Redesigning a 79-residue minibinder against a DUF4365 domain protein

The target is a DUF4365 domain-containing protein from Hyphomicrobiales, and the sequence used here may be only one domain of it.

Target sequence: METQAQERFLRPTSTQTGQIAEASVASGLILASGGRLAPFRPFADDDGIDLLIYDKATRRSVPVQVKARTGLDNDRTGTVQFDVRLATFAAEGAGFIAAVLMDGAAVRLAWLIPTEEFAEVARSGKEKLVMVASAKPGSSDRYRAWRHDGMTSLAGALINHFEHATG

The binder is a minibinder of 79 residues.

Starting design: MTLEELLEKIKEKVSGVKNFSGLEFKLVQVFSEDDDEFVDAILVRKESSGIEFPISDLDENWSEDNIDEIVFIILEDFD

Backbone model:
């Protein structure tokens, strides 16, 4: 019946929401970099690697784990929490966590944090690392240094990373 | 410490720094996208607007530094 089908499809699954965020980050990086950054997805699910970002100019790449939150209310400026499971994190090696706050399919805010620094700055929880960050403009919280208020800034951070890496 | 003790500690620390009239502090259940289930969370709200702390999977061994971080965010947002 129509009523039961409507109840089943009230909102996307958590897997679908994560895939939407990955697609939004990938497309946003292409657009913001003028095609310089090329995102790739792994052929198979690979322990917390959601995207591999290849830089055509330096021919370097970096793995990125994307953690998404959709927010509960568009009028809120409060906090967002991102959880990164230790099982996938501890096995990953060097890379970035891209914690993103979504507004629909758009990336409203992003934090791009090297995994080594994430391990030091995030809080230890049961079987996971916990990041609680302020969405308030101008916040002085502990994640401010990695905060990006849109895809242009996020792409710039990745380009800066690639240009300052040696080898 | 228990989840209720954690909530009361947060409440006490916020009230000790600044007296926020109309703040509601309570434990709630929110949907965790990572766990695909409802989990415990802390809600801090002032009337019809405010902060939600969907602290999914609360850890009873939370340190004072973690608690102070939450208090900092609450004070910053409701200033």
């Amino acid at each position: 019946m129509e009523t039961q089908a409507q109840e089943r499809f009230l909102r996307p699954t958590s897997t679908q929401t994560g895939q939407i965020a990955e697609a939004s980050v990938a497309s946003g990086l292409i657009l913001a970099s003028g095609g310089r950054l090329a995102p790739f997805r792994p052929f198979a699910d690979d322990d917390g690697i959601d995207l591999l970002i290849y830089d055509k100019a330096t021919r370097r790449s970096v793995p990125v784990q994307v953690k998404a939150r959709t927010g509960l209310d568009n009028d809120r400026t409060g906090t967002v929490q991102f959880d990164v499971r230790l099982a996938t994190f501890a096995a990953e090696g060097a890379g970035f966590i891209a914690a993103v706050l979504m507004d629909g399919a758009a990336v409203r805010l992003a934090w791009l944090i090297p995994t080594e620094e994430f391990a030091e700055v995030a809080r230890s929880g049961k079987e996971k690392l916990v990041m609680v960050a302020s969405a308030k403009p101008g916040s002085s919280d502990r994640y401010r240094a990695w905060r990006h208020d849109g895809m242009t800034s996020l792409a710039g951070a990745l380009i800066n990373h690639f240009e300052h890496a040696t080898g | 410490m228990t989840l209720e003790e954690l909530l009361e500690k947060i409440k006490e620390k916020v009230s000790g720094v600044k007296n926020f009239s109309g703040l509601e502090f309570k434990l709630v259940q929110v949907f965790s996208e990572d766990d695909d289930e409802f989990v415990d969370a802390i809600l801090v709200r002032k009337e019809s607007s405010g902060i939600e702390f969907p602290i999914s999977d609360l850890d009873e061994n939370w340190s004072e530094d973690n608690i102070d971080e939450i208090v900092f965010i609450i004070l910053e947002d409701f200033d």

The starting design meets the target along three stretches. In the loop around position 33, the binder's E33 hydrogen-bonds to the target's T70, D34 forms salt bridges with K67 and R69, and D35 forms one with R85. Strand 3 of the binder lies near the target strand that holds T79 and Q81: F53 rests on T79 and V132, and S56 bonds to Q81. Helix 2 covers a mixed surface. There I70 and I73 sit against V132, F72 lies over S140 and D141, E69 pairs with R123 and R142, and E76 hydrogen-bonds around K136, S139 and S140. W62, in the loop before that helix, covers R123. All structures here are models, and every effect on binding was computed from the interface, not measured in an experiment.

Trial 1 makes the change R45→G in strand 2 of the binder. R45 has no steady contact with the target. The change is expected to reduce affinity greatly, and the best design so far stays as it was. With G45 the model no longer settles on a definite way of docking. The contacts don't explain this; glycine's flexibility may weaken the strand itself.

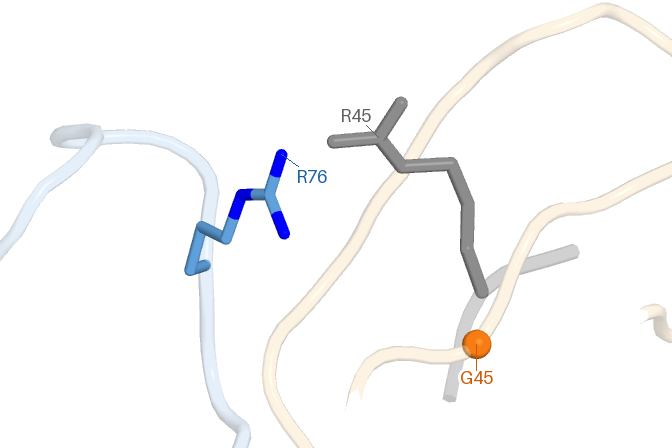
Close-up of R45→G with the target's R76, the variant laid onto the earlier design's pose; the old side chain is gray, the new one orange and the target's residues blue. Throughout, dashed lines are the polar contacts of just the one model drawn; the description keeps to bonds found in a majority of the models.

Trial 2 makes two changes, W62→Y/F72→N. W62 lies against the target's R123, and F72, on helix 2, covers S140 and D141. Together the changes are predicted to be very harmful, so neither is kept. The docked arrangement is lost, leaving no reliable new contacts to read. Tyrosine is still aromatic, whereas asparagine swaps a large nonpolar ring for a small polar group, which may cost more, but the pair can't be separated here.

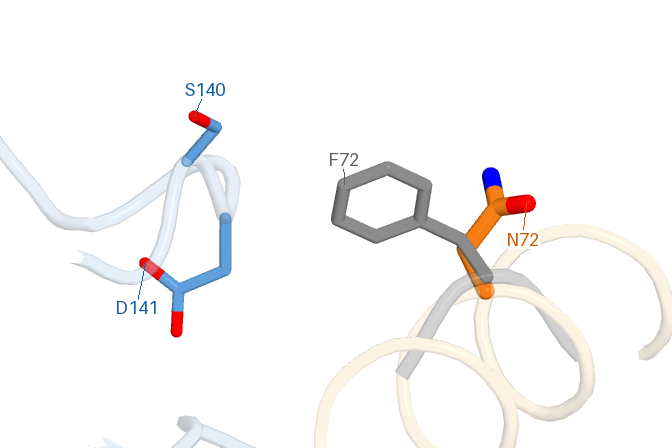
Close-up of F72→N with the target's S140 and D141, the variant laid onto the earlier design's pose.

Trial 3 also makes two changes, D34→R/F72→D. D34 forms salt bridges with the target's K67 and R69, though it also sits near the like-charged D83. F72 again covers S140 and D141. This variant is predicted to bind far worse, and the best design so far is unchanged. No dependable docking remains. Arginine at 34 would put positive charge beside K67 and R69, and aspartate at 72 would put negative charge beside D141, so either change could plausibly contribute.

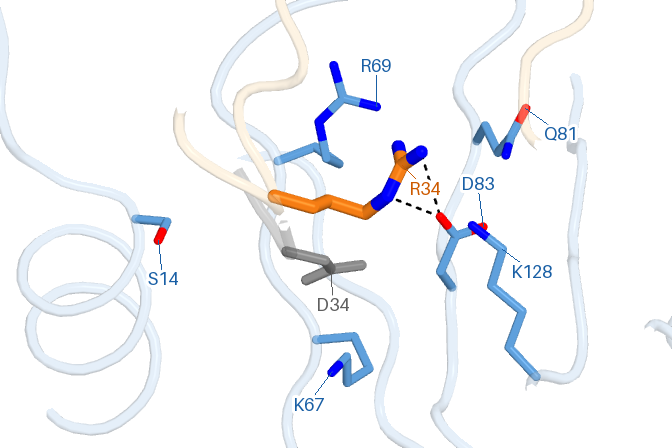
Close-up of D34→R with the target's S14, K67, R69, Q81, D83 and K128.

Trial 4 tries E52→L/I73→E. E52, in strand 3, makes only slight contact with the target's R76, while I73, on helix 2, rests on T79 and V132. The combination is expected to reduce affinity severely and is dropped. Again the model finds no settled position for the binder. A charged glutamate is a poor match for the nonpolar V132, which may be part of the reason, though E52→L can't be ruled out as a cause.

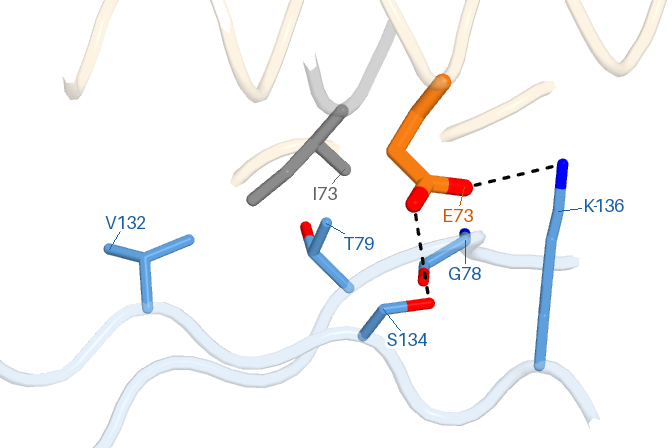
Close-up of I73→E with the target's G78, T79, V132, S134 and K136.

Trial 5 replaces a strand 3 residue, I55→W. I55 only grazes the target's Q81. The change is predicted to be harmless, with binding about the same, and it is not carried forward. W55 has no steady contact of its own. Elsewhere, E33 gains contacts with T70 while S56 loses its side-chain hydrogen bond to Q81. These small shifts may roughly cancel.

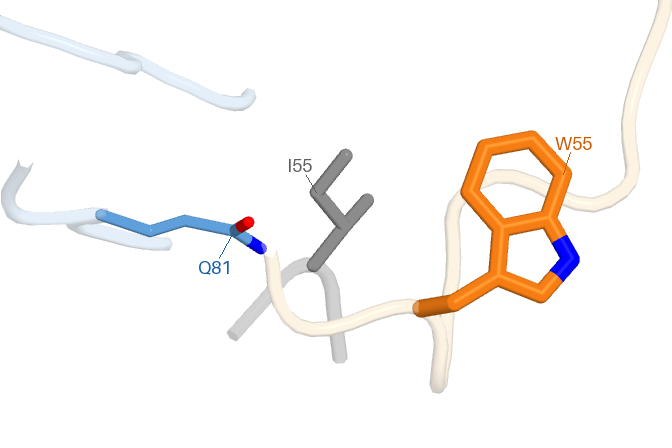
Close-up of I55→W with the target's Q81.

Trial 6 changes the neighboring residue, P54→Q. P54, too, has only a marginal contact with the target's Q81. The change is expected to enhance affinity greatly, and it becomes part of the best design so far. The backbone of Q54 now hydrogen-bonds to T79, and the backbone of E52 pairs with those of R76 and G78. Some contacts disappear, including the salt bridge between E69 and R142. Proline lacks the backbone N–H that glutamine has, so its removal probably lets strand 3 pair more fully with the target.

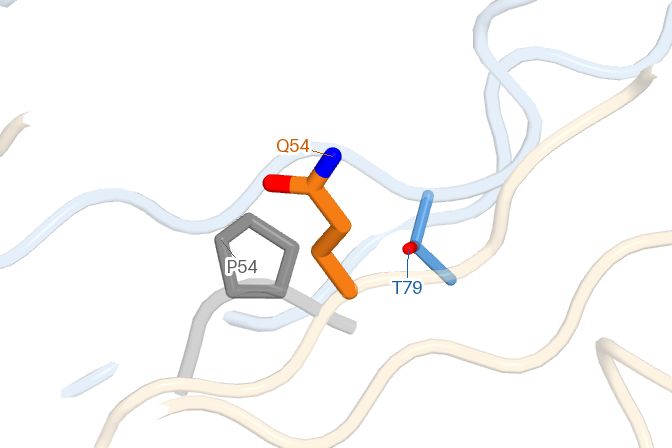
Close-up of P54→Q with the target's T79.

Trial 7 starts from that Q54 design and makes E33→D/D79→S. E33 now touches R69, hydrogen-bonds to T70 and also bonds through its backbone to S14. D79, at the binder's C-terminal end, has no steady contact. The double change is predicted to bind worse, and the best design so far stands. D33 keeps the backbone bond to S14 but loses R69 and T70. Aspartate has the same charge as glutamate but is shorter, so it may not reach them; how much D79→S contributes is unclear from this trial.

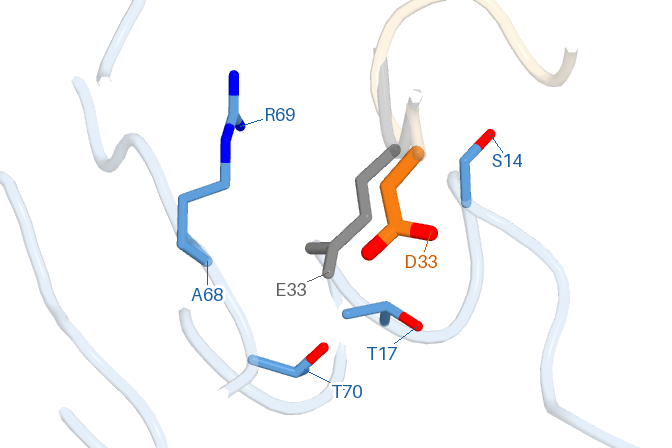
Close-up of E33→D with the target's S14, T17, A68, R69 and T70.

Trial 8 puts tryptophan at two positions, E33→W/F53→W. E33 has the contacts just described, and F53 in strand 3 packs against G78 and T79. Affinity is expected to fall sharply, and both changes are discarded. The binder shifts on the target. W33 lies on R11, W53 keeps G78 but not T79, and D34 trades its salt bridge with K67 for hydrogen bonds to T70. Losing the charge of E33 beside R69 may matter, as may the bulk of W53, and the trial doesn't tell them apart.

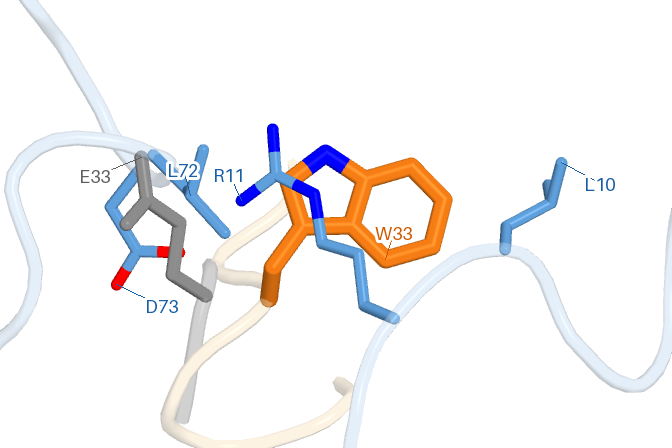
Close-up of E33→W with the target's L10, R11, L72 and D73, the old binder laid onto the new pose.

Trial 9 makes the single change E52→T. E52 sits against the target's L72, and its backbone pairs with R76 and G78. The change is predicted to be harmful, though not drastically so, and E52 is retained. T52 only brushes T79 and Q81, the backbone pairing at this position is gone, and the binder moves. The loss of that pairing is the likeliest reason.

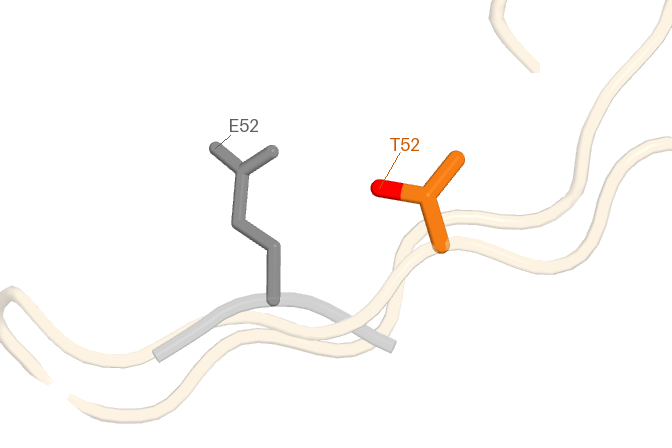
Close-up of E52→T, the old binder laid onto the new pose, where no target residue is close enough to be drawn.

Trial 10 introduces two arginines, S56→R/E76→R. The backbone of S56 hydrogen-bonds to the target's Q81. E76, on helix 2, hydrogen-bonds to S139, to the backbone of S140 and, through its own backbone, to K136. The pair is predicted to bind much worse, and the best design so far doesn't change. R56 keeps the bond to Q81 and gains a salt bridge with D83, but sits close to the like-charged R69. R76 retains only faint contact with K136 and S140. Positive charge near K136, in place of a hydrogen-bonding acid, is a plausible cause, although R56 may share the blame.

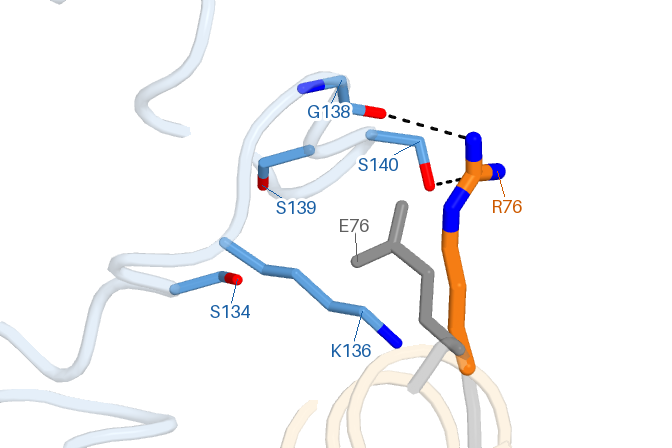
Close-up of E76→R with the target's S134, K136, G138, S139 and S140.

Trial 11 tests D79→S alone. As before, D79 has no steady contact with the target. Even so, the change is expected to reduce affinity, and it is not adopted. S79 also touches nothing steadily. Other residues rearrange: E33 loses its backbone bond to S14, while E69 regains a salt bridge with R142. The contacts give no clear reason for the result, but they do show that D79→S is unfavorable without E33→D.

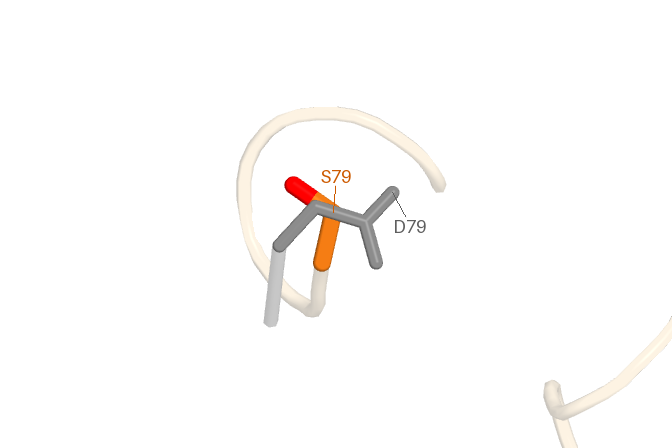
Close-up of D79→S, where no target residue is close enough to be drawn.

Trial 12 makes the change I73→Y on helix 2. In the best design so far, I73 packs against the target's A133, S134 and D141. The tyrosine is predicted to bind worse, so the isoleucine stays. Yet Y73 makes more contacts, adding T79 and V132 along with hydrogen bonds to D141 and the backbone of V132. The binder shifts, and both the backbone bond from E33 and the hydrogen bond from D36 to S14 are lost. The larger side chain may gain locally at the expense of contacts elsewhere.

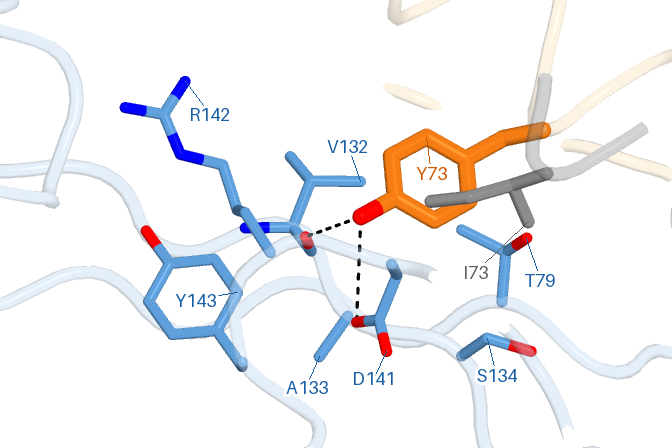
Close-up of I73→Y with the target's T79, V132, A133, S134, D141, R142 and Y143.

Trial 13 combines that change with one in a loop, S49→T/I73→Y. S49 only just reaches the target's R76, and I73 has the contacts given above. The result is again predicted to be worse, and nothing is carried forward. T49 has no steady contact, Y73 makes the same contacts as before, and the bonds from E33 and D36 to S14 are lost once more. Since I73→Y is unfavorable by itself, it may account for the result; S49→T brings no evident rescue.

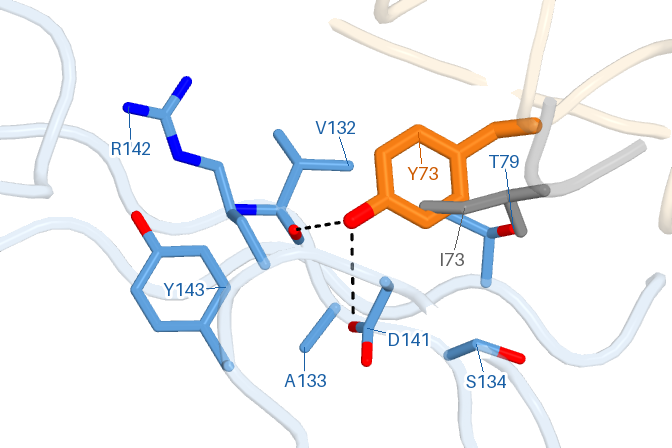
Close-up of I73→Y, made together with S49→T, with the target's T79, V132, A133, S134, D141, R142 and Y143.

Trial 14 changes a loop residue, D59→V. The side chain of D59 hydrogen-bonds to the backbone of the target's K126. The change is expected to reduce affinity drastically, and D59 remains. No definite docking survives. Valine's nonpolar side chain can't make that hydrogen bond, nor does it offer a negative charge near K126, which fits the loss.

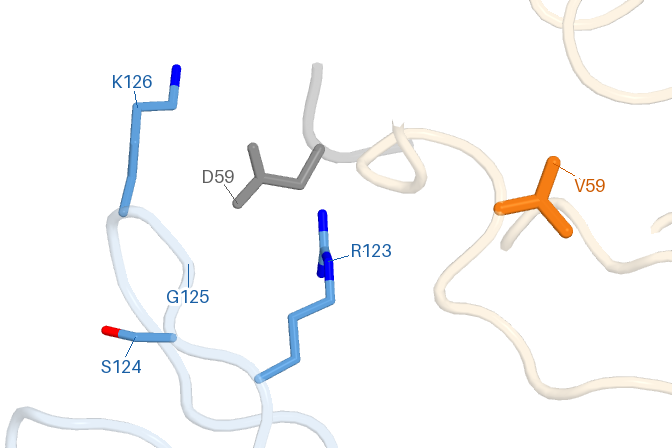
Close-up of D59→V with the target's R123, S124, G125 and K126, the variant laid onto the earlier design's pose.

Trial 15 makes the changes D34→A/E52→F. D34 holds salt bridges with the target's K67 and R69, and E52 touches L72 and pairs through its backbone with R76 and G78. Together they are predicted to be severely harmful, and the best design so far is kept. A34 makes only light contact with S14 and R69, F52 grazes R76 and T77 without the backbone pairing, and the binder shifts. Alanine has no charge to offer K67 and R69, a likely part of the loss, but the changes at 34 and 52 aren't separated.

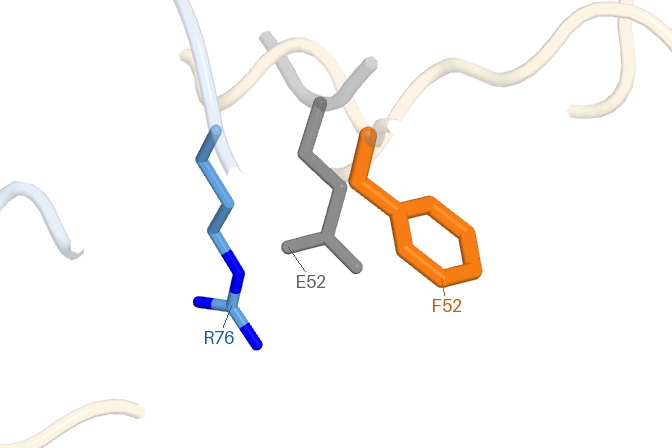
Close-up of E52→F with the target's R76, the old binder laid onto the new pose.

Trial 16 exchanges two aromatic residues for others, F31→W/F53→Y. F31, in strand 1, packs on the target's R11, and F53 lies against G78 and T79. The pair is expected to enhance affinity, and both changes enter the best design so far. W31 and Y53 keep the contacts of the residues they replace. Nearby, E33 gains packing on T70 and D36 gains T13, while D65 loses a salt bridge with R142. Retaining aromatic character at both positions may help, but the contacts don't fully explain the gain or show which change brings it.

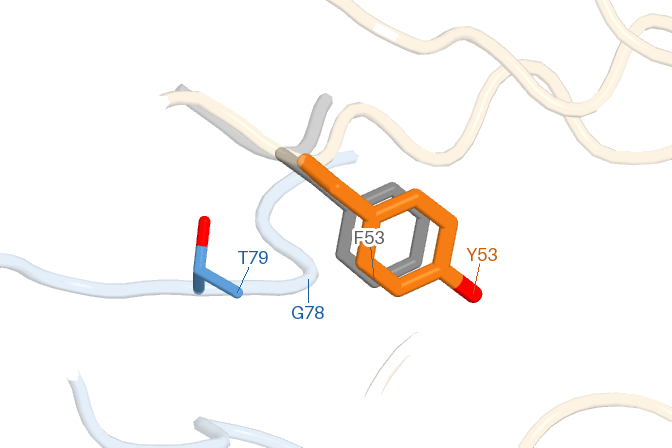
Close-up of F53→Y with the target's G78 and T79.

Trial 17 makes the changes D36→A/I55→Y. D36, in strand 2, packs on the target's T13 and S14 and hydrogen-bonds to S14, including its backbone. I55 scarcely meets Q81. This variant is predicted to bind worse, and it is set aside. A36 has no steady contact, while Y55 gains packing on T79 and V132. Alanine can't replace the side-chain hydrogen bonds of D36, which probably outweighs what Y55 adds, though the two changes weren't tried separately.

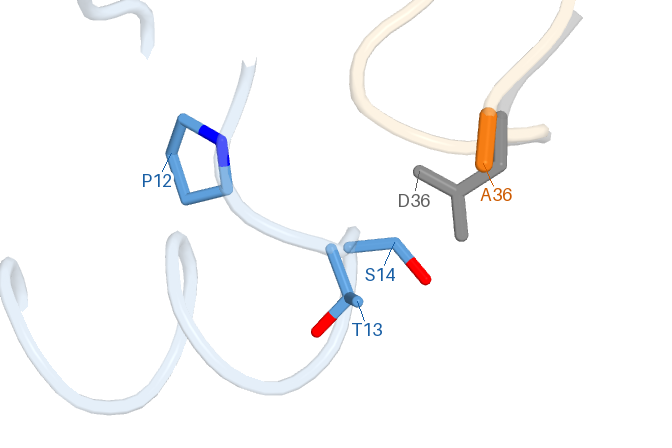
Close-up of D36→A with the target's P12, T13 and S14.

The best design overall is the one from trial 16. It carries P54→Q, F31→W and F53→Y, and is predicted to bind far better than the starting design.

Final design: MTLEELLEKIKEKVSGVKNFSGLEFKLVQVWSEDDDEFVDAILVRKESSGIEYQISDLDENWSEDNIDEIVFIILEDFD

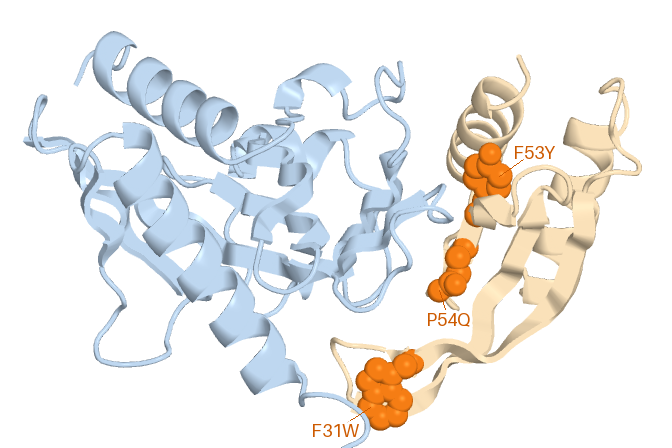
The whole final complex, with the target pale blue, the binder pale orange and the side chains that differ from the start shown as orange spheres.

What the predictions favor for this target is, first, a binder strand that can pair through its backbone with the stretch from R76 to Q81. Position 54 should not be proline; glutamine is the favored choice. Position 52 is best left as glutamate, since threonine alone is unfavorable and leucine and phenylalanine each appear in poor combinations. At 53, an aromatic residue suits G78 and T79. Tyrosine belongs to a favorable pair and tryptophan to an unfavorable one, so size may matter there. Tryptophan at 31, over R11, shares the credit with Y53.

Second, the target's basic and polar groups call for acids placed to meet them. D59 has the clearest support, because changing it alone is predicted to be very costly. E33 near R69 and T70, D34 beside K67 and R69, D36 at S14 and E76 around K136, S139 and S140 all look valuable, but each was changed only alongside another residue. Arginine at 34 or 76 is best avoided.

Third, helix 2 favors isoleucine at 73, against T79, A133 and S134: tyrosine is worse despite its extra contacts, and glutamate appears in a very poor pair. Phenylalanine at 72 seems preferable to asparagine or aspartate, with the same caution about paired changes. R45 and D79 deserve to be kept even though the contacts don't show why. Position 55 looks more tolerant, as tryptophan there made little difference in the starting design.